Nanobody recognition of a bacterial cupin type-1 domain-containing protein

Target sequence: MSVPTRHESEVEALDLPGRRLQWLVNNGGIAAAHCSVCRILVAPGDKVSPAHSHPNGEEVIYIMSGSGRVLVAGEVAPVSAGSVVLFPKGAIHMLHNTSAVEMEVVCFFAPPTGLDNYVTHEGVDFPD

Starting nanobody, numbered sequentially along the chain: EVQLVESGGGLVQAGGSLRLSCVASGISANLNAMAWYRQPPGNERDWVATIFFGGTSYADSVKGRFTVSRDNAKNTLYLQMNSLEPEDTATYYCWDLVHKIWGQGTLVTVSS

Predicted complex (target, then binder):
């Protein structure tokens, strides 16, 4: 039995508004029954757009590098390398890279997610 | 199954404009997550623009000149290309991010 594995350099990135995204587990990545995993890169000043929610499950993000802030269910908190954030099931959320360097984030979903589990919320943005 | 058919390519002088269309068909077809790519002669496909649930993003080389849009009633994705330059010469493809399906492409030639 071989170990299911793939290096991120082998994964084609999707160029989405406010981030580049690579599906590492499911959605073309390694097949798994109970979760999805993606890696995103957020350029300086960019927001993961539009504000959205995942009605069928929860998302956990881990900040690998960079710093910024998150909006979760109307509340804002700072994040930096090493931060973990829970986006509860159905919570409207947004991530903003407020720094001068690229932000790298790994996002975990349970149960598995796809674009059928993606609801946008027009007009929602960070309060400034 | 989903099919994508591009059209609207042709020969245009530098500084000119073209509007490309990509018609999506099939029961599960939708335009929520779509992109335009282009393949210059003898080169790899390059990303041009994405439309993603109402948001858009553009490659640096086309920002301010190209606009992606959609008409859901016609299941058609558009790429409006203005201020065309010879380096925009390429075969243009639409890409469905959900179904991972390419169209057949439409050739754009920009002459100096």
């Amino acid at each position: 039995m071989s170990v299911p594995t793939r290096h991120e350099s082998e994964v084609e990135a999707l160029d989405l508004p406010g981030r580049r995204l690579q599906w590492l587990v499911n959605n073309g990545g390694i097949a798994a029954a109970h979760c999805s995993v993606c890696r995103i890169l957020v350029a300086p000043g960019d927001k993961v757009s539009p504000a959205h929610s995942h009605p069928n499950g929860e998302e956990v993000i881990y900040i690998m590098s960079g710093s910024g802030r998150v909006l979760v269910a109307g509340e804002v908190a700072p994040v930096s390398a090493g931060s973990v954030v829970l986006f509860p099931k159905g919570a409207i959320h947004m991530l903003h890279n407020t720094s001068a360097v690229e932000m790298e984030v790994v996002c975990f979903f349970a149960p598995p997610t796809g674009l059928d589990n993606y609801v946008t919320h027009e007009g929602v943005d960070f309060p400034d | 199954e989903v099919q994508l058919v591009e059209s609207g390519g042709g020969l245009v002088q530098a500084g000119g404009s073209l509007r490309l269309s990509c018609v999506a068909s099939g029961i599960s077809a939708n335009l929520n997550a779509m992109a335009w790519y282009r393949q210059p002669p003898g080169n790899e496909r390059d990303w041009v623009a994405t439309i993603f649930f109402g948001g858009t993003s553009y490659a640096d080389s086309v920002k301010g000149r190209f606009t992606v849009s959609r008409d859901n009633a016609k299941n058609t994705l558009y790429l409006q290309m203005n201020s065309l330059e010879p380096e925009d010469t390429a075969t243009y493809y639409c890409w469905d991010l959900v179904h991972k399906i390419w169209g057949q492409g439409t050739l754009v030639t920009v002459s100096s």

All structures and changes in binding described here are computational predictions, not measurements.

1. The replacement F52Q in the nanobody's CDR2 is predicted to diminish binding. In the parent sequence (the best design so far), F52 rests against target residues L16, P17, L115 and Y118, whereas the candidate has no reliable binding pose. A polar amide is probably a poor substitute for an aromatic ring in this largely nonpolar patch. F52 stays.

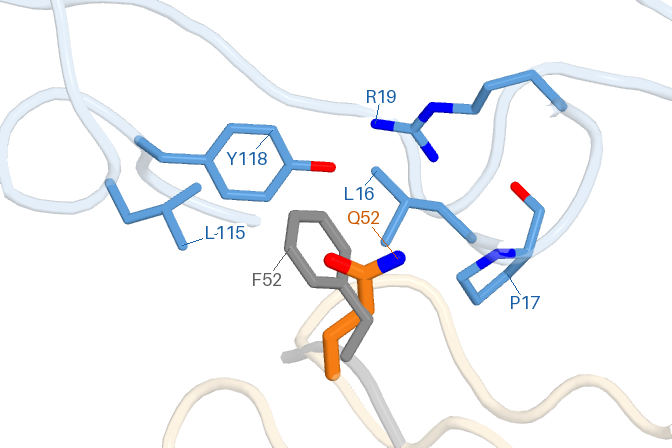
F52Q overlaid on the parent's pose near target L16, P17, L115 and Y118, with the old side chain gray, the new one orange and the target's residues blue. In every panel, a dashed line is a polar contact in that particular model; some don't hold up in repeat predictions, and the text doesn't count them.

2. K100R, in CDR3, is predicted to be neutral. Arginine preserves lysine's positive charge and its hydrogen bond to the backbone of target N27. It also lies against N27 and G28, and binder V98 now reaches target D116, but these additions bring no clear gain. The parent sequence is unchanged.

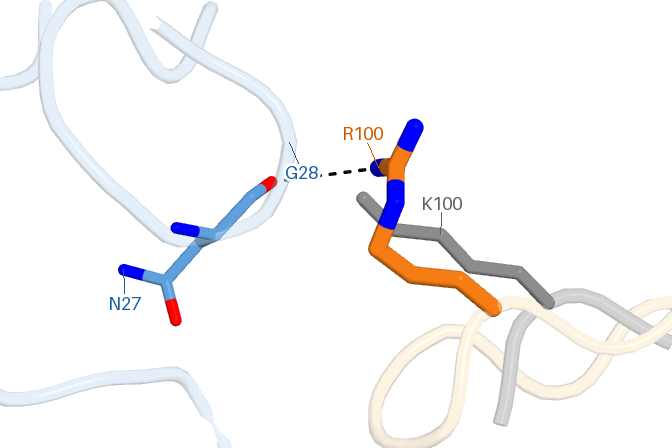
K100R beside target N27 and G28.

3. With V98I, also in CDR3, predicted binding stays about the same. Valine contacts target L115, and isoleucine, one carbon larger, extends the contact to D116. The extra bulk appears to be tolerated, but the replacement is not adopted.

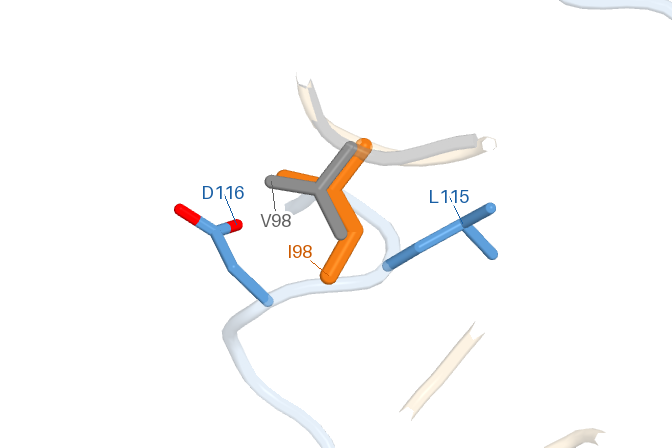
V98I beside target L115 and D116.

4. A candidate combining F53Y and S57A in CDR2 with L97M in CDR3 is predicted to bind worse. In the parent sequence, F53 sits against target L115, Y118 and T120, while S57 grazes D15, L16 and P17, and L97 brushes L14 and L16. The candidate cannot be placed with confidence, and this result alone does not show which replacement is responsible. It is set aside.

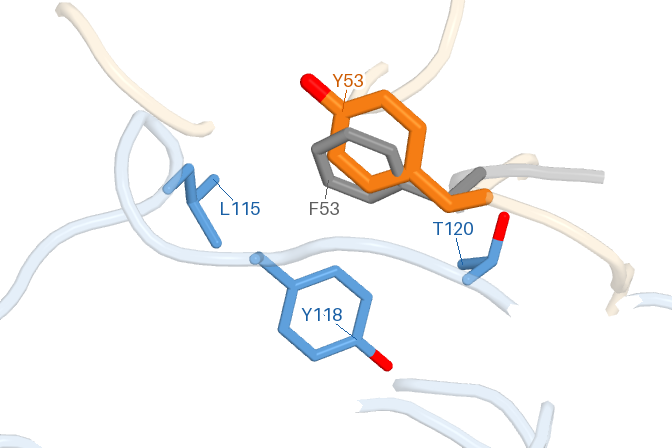
F53Y overlaid on the parent's pose near target L115, Y118 and T120.

5. F53Y alone is predicted to be beneficial. The ring remains against target Y118 and T120, and the contact with L115 becomes a hydrogen bond to its backbone. Binder V98 also gains contact with target D116. Tyrosine's hydroxyl plausibly adds a polar anchor while preserving the aromatic fit. This candidate becomes the parent sequence.

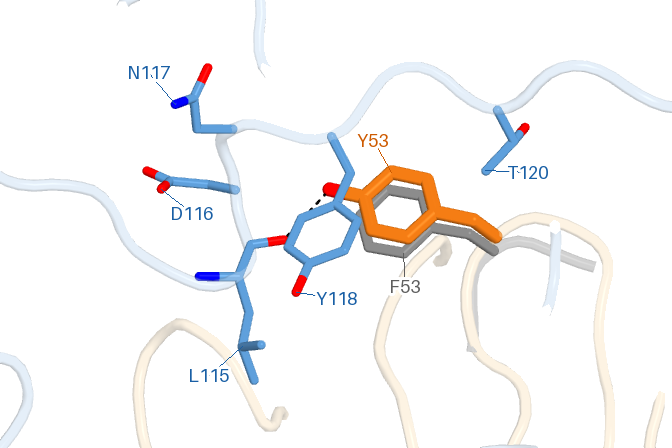
F53Y among target L115, D116, Y118 and T120.

6. S57F is expected to reduce affinity sharply. The small, polar serine only skims target D15, L16 and P17, and with phenylalanine no dependable pose emerges. A rigid, nonpolar ring may be hard to accommodate beside the charged D15 and the neighboring backbone. Serine is retained.

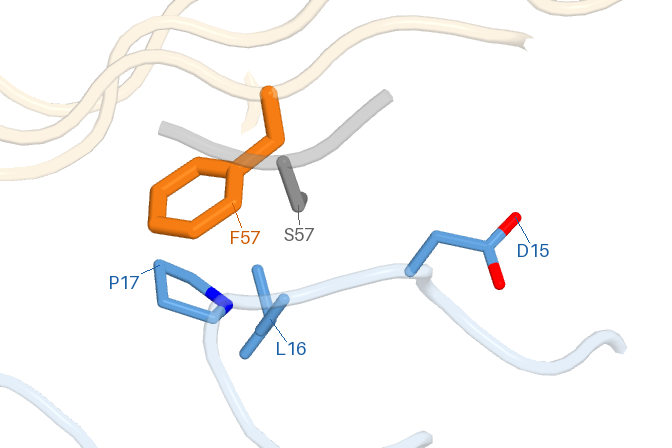
S57F beside target D15, L16 and P17.

7. V98I, now in the presence of Y53, is computed to be favorable. Both valine and isoleucine touch target L115 and D116, so the contacts do not explain why a previously neutral replacement helps. The larger side chain may fit more snugly once Y53 is bonded to the L115 backbone. I98 joins the parent sequence.

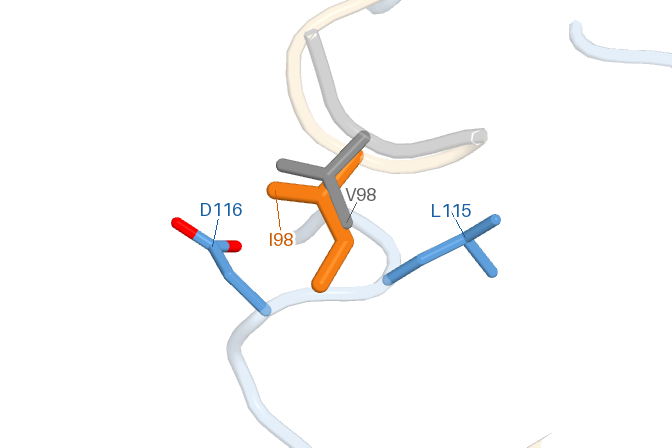
V98I next to target L115 and D116.

8. For T50I, in CDR2, the prediction is much worse binding. Threonine forms a hydrogen bond to the backbone of target D15, and the isoleucine candidate has no well-defined pose. Isoleucine keeps the branched shape but is larger and lacks a hydroxyl, so loss of that bond is a likely cause. T50 is kept.

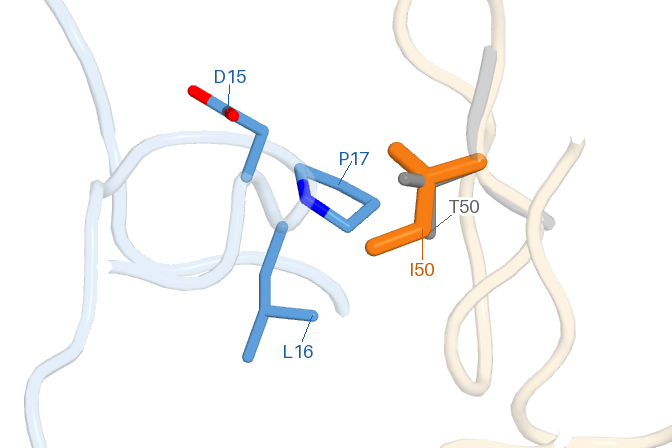
T50I overlaid on the parent's pose near target D15, L16 and P17.

9. S57A on its own is predicted to be strongly deleterious, leaving the pose uncertain. Serine's faint contacts with target D15, L16 and P17 hardly account for so large an effect. Since both a smaller and a larger nonpolar residue fare badly, polarity may matter more here than size. The parent sequence stands.

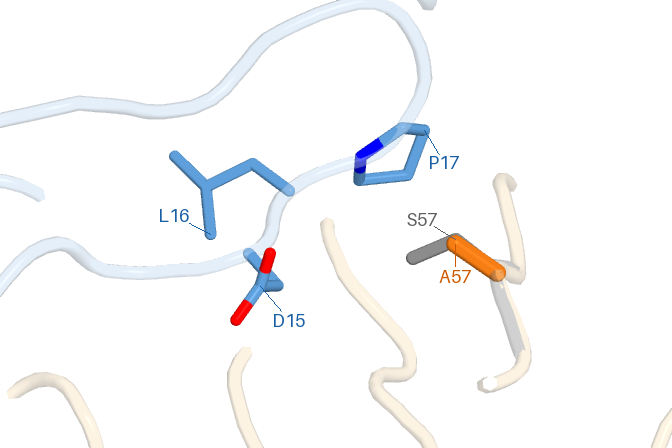
S57A overlaid on the parent's pose near target D15, L16 and P17.

10. Together, G55A in CDR2 and H99R and K100R in CDR3 are predicted to boost binding. Alanine's methyl group settles against target P17, which glycine only grazes. R100 keeps the hydrogen bond to the backbone of target N27 and also leans on that residue, while neither histidine nor arginine at binder position 99 makes a lasting contact. Elsewhere, binder S57 closes onto target P17, and binder L97 onto target L14. The gain cannot be assigned to any one replacement, and all three are carried forward.

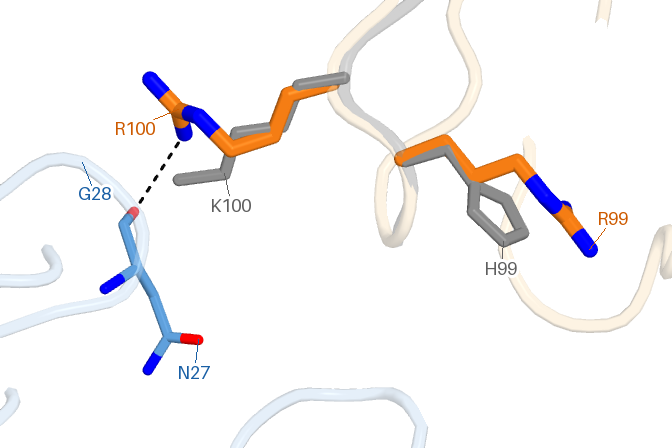
K100R and H99R with target N27 and G28.

11. The Y53R candidate is predicted to bind far worse. Tyrosine bonds to the backbone of target L115 while lying against Y118 and T120, and with arginine the complex is no longer modelled reliably. Arginine can donate hydrogen bonds, but its flexible, charged side chain probably cannot reproduce the ring's fit. Y53 remains.

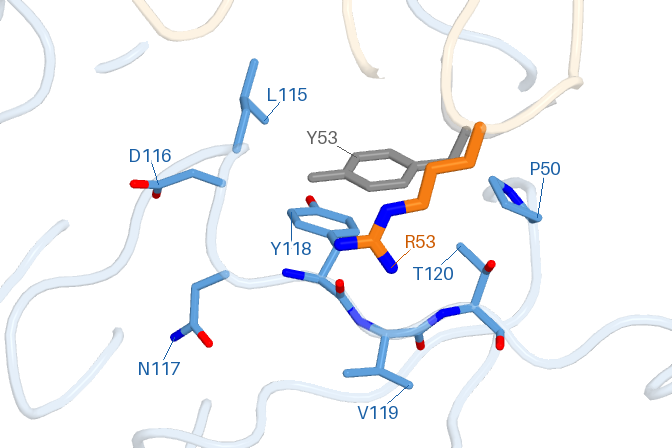
Y53R overlaid on the parent's pose near target L115, Y118 and T120.

12. Y53T is computed to be highly unfavorable and yields no convincing pose. Threonine offers a hydroxyl, but on a side chain presumably too short to reach the backbone of target L115 or to cover Y118 and T120. The site seems to need the ring as well as the polar group, and tyrosine is retained.

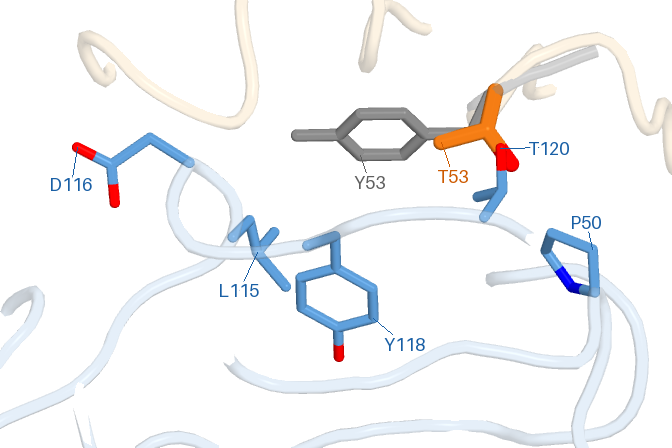
Y53T overlaid on the parent's pose near target L115, Y118 and T120.

13. In the current parent sequence, S57F is again predicted to diminish binding greatly. Serine now rests against target P17, and the phenylalanine candidate lacks a trustworthy pose. The intervening replacements apparently make this site no more receptive to a nonpolar ring, so the candidate is dropped.

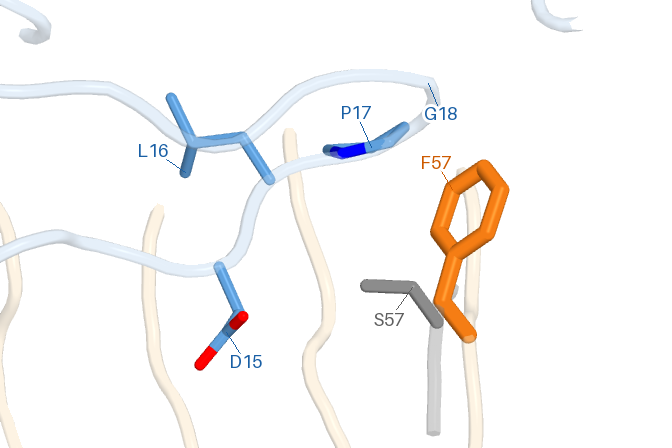
S57F near target D15, L16, P17 and G18.

14. I98L is expected to reduce affinity. Leucine touches the same target residues, L115 and D116, and binder Y53 even gains a close contact with L115, so the contacts leave the loss unexplained. The two side chains are isomers, which suggests that branching next to the backbone, as in isoleucine and valine, suits this position. I98 stays.

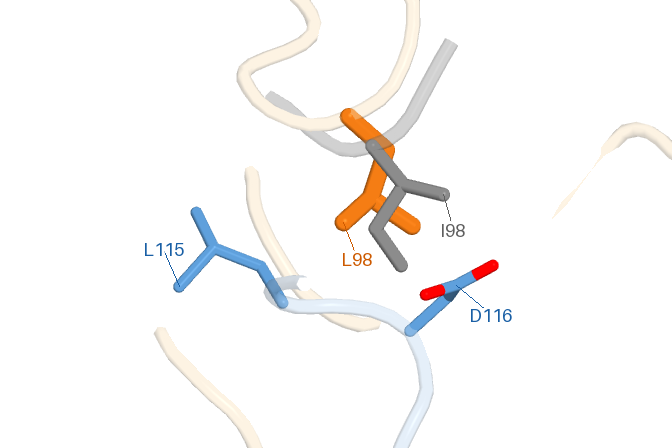
I98L beside target L115 and D116.

15. S57K is predicted to enhance affinity. Where serine rests only on target P17, lysine runs along D15, L16 and P17, forms a salt bridge with D15 and hydrogen-bonds to the backbone of L16 and R19. Binder T50 loses a contact with target L16, apparently a modest price. A flexible chain with a charged tip can plausibly satisfy polar groups that alanine and phenylalanine cannot. K57 enters the parent sequence.

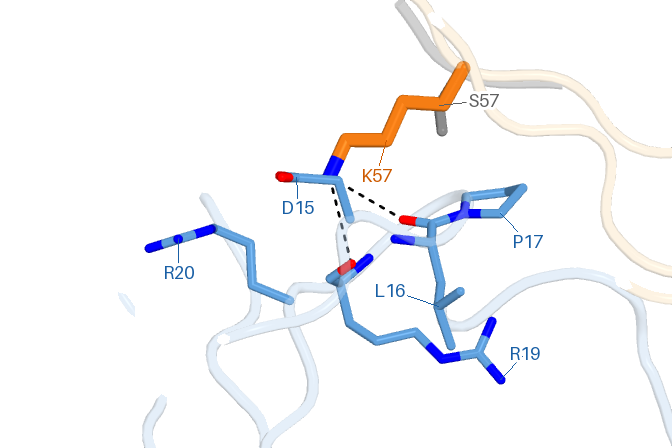
S57K among target D15, L16, P17 and R19.

16. The CDR2 combination of F52T, Y53W and K57R is predicted to be severely deleterious, with no credible pose. It removes the ring that contacts target L16, P17, P50, L115 and Y118, exchanges the tyrosine bonded to the L115 backbone for a bulkier residue, and reshapes the positive group paired with D15. Any of these could contribute, and their effects cannot be separated. None is adopted.

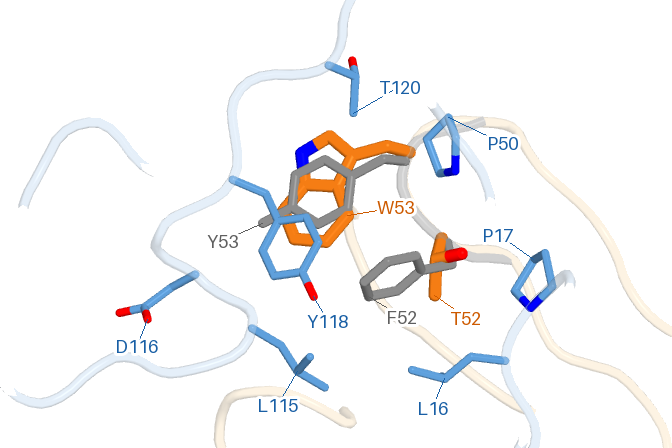
Y53W and F52T overlaid on the parent's pose near target L16, P17, L115 and Y118.

The best design overall is candidate 15, which carries F53Y, G55A, S57K, V98I, H99R and K100R. It has a confidently modelled interface and is predicted to bind far better than the starting nanobody.

Final sequence: EVQLVESGGGLVQAGGSLRLSCVASGISANLNAMAWYRQPPGNERDWVATIFYGATKYADSVKGRFTVSRDNAKNTLYLQMNSLEPEDTATYYCWDLIRRIWGQGTLVTVSS

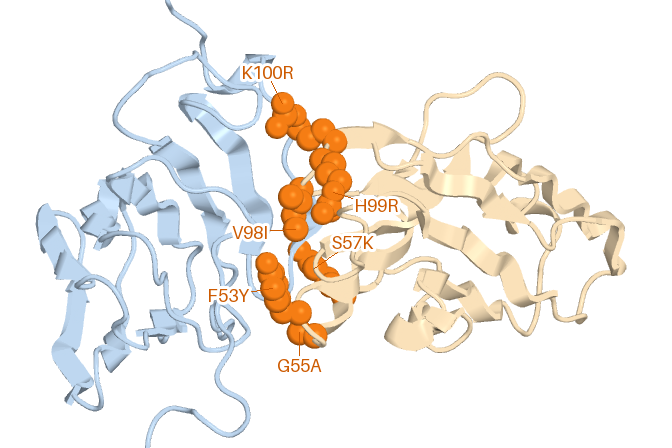
The final complex, with the target pale blue, the binder pale orange and the side chains that differ from the start shown as orange spheres.

Against this target, the predictions favor an interface carried mainly by CDR2, with aromatic residues at its center. Binder F52 bridges the target's L16 and P17 on one side and L115 and Y118 on the other. At binder position 53, tyrosine is preferred, combining a ring against target Y118 and T120 with a hydrogen bond to the L115 backbone. Around target D15, the predictions favor polar partners: T50 for its backbone, and K57 for its negative charge and the nearby backbone of L16 and R19. The binder's framework W47 also rests on target D15, and its A55 on target P17, though neither is tested alone.

In CDR3, isoleucine is favored at position 98, against target L115 and D116, once Y53 is present. Binder L97 adds nonpolar contact with target L14 and L115, and either lysine or arginine at position 100 can bond to the backbone of target N27. The predictions argue against glutamine at binder position 52, arginine or threonine at 53, leucine at 98, and giving up the polar group at 50 or 57, even where its contacts look slight.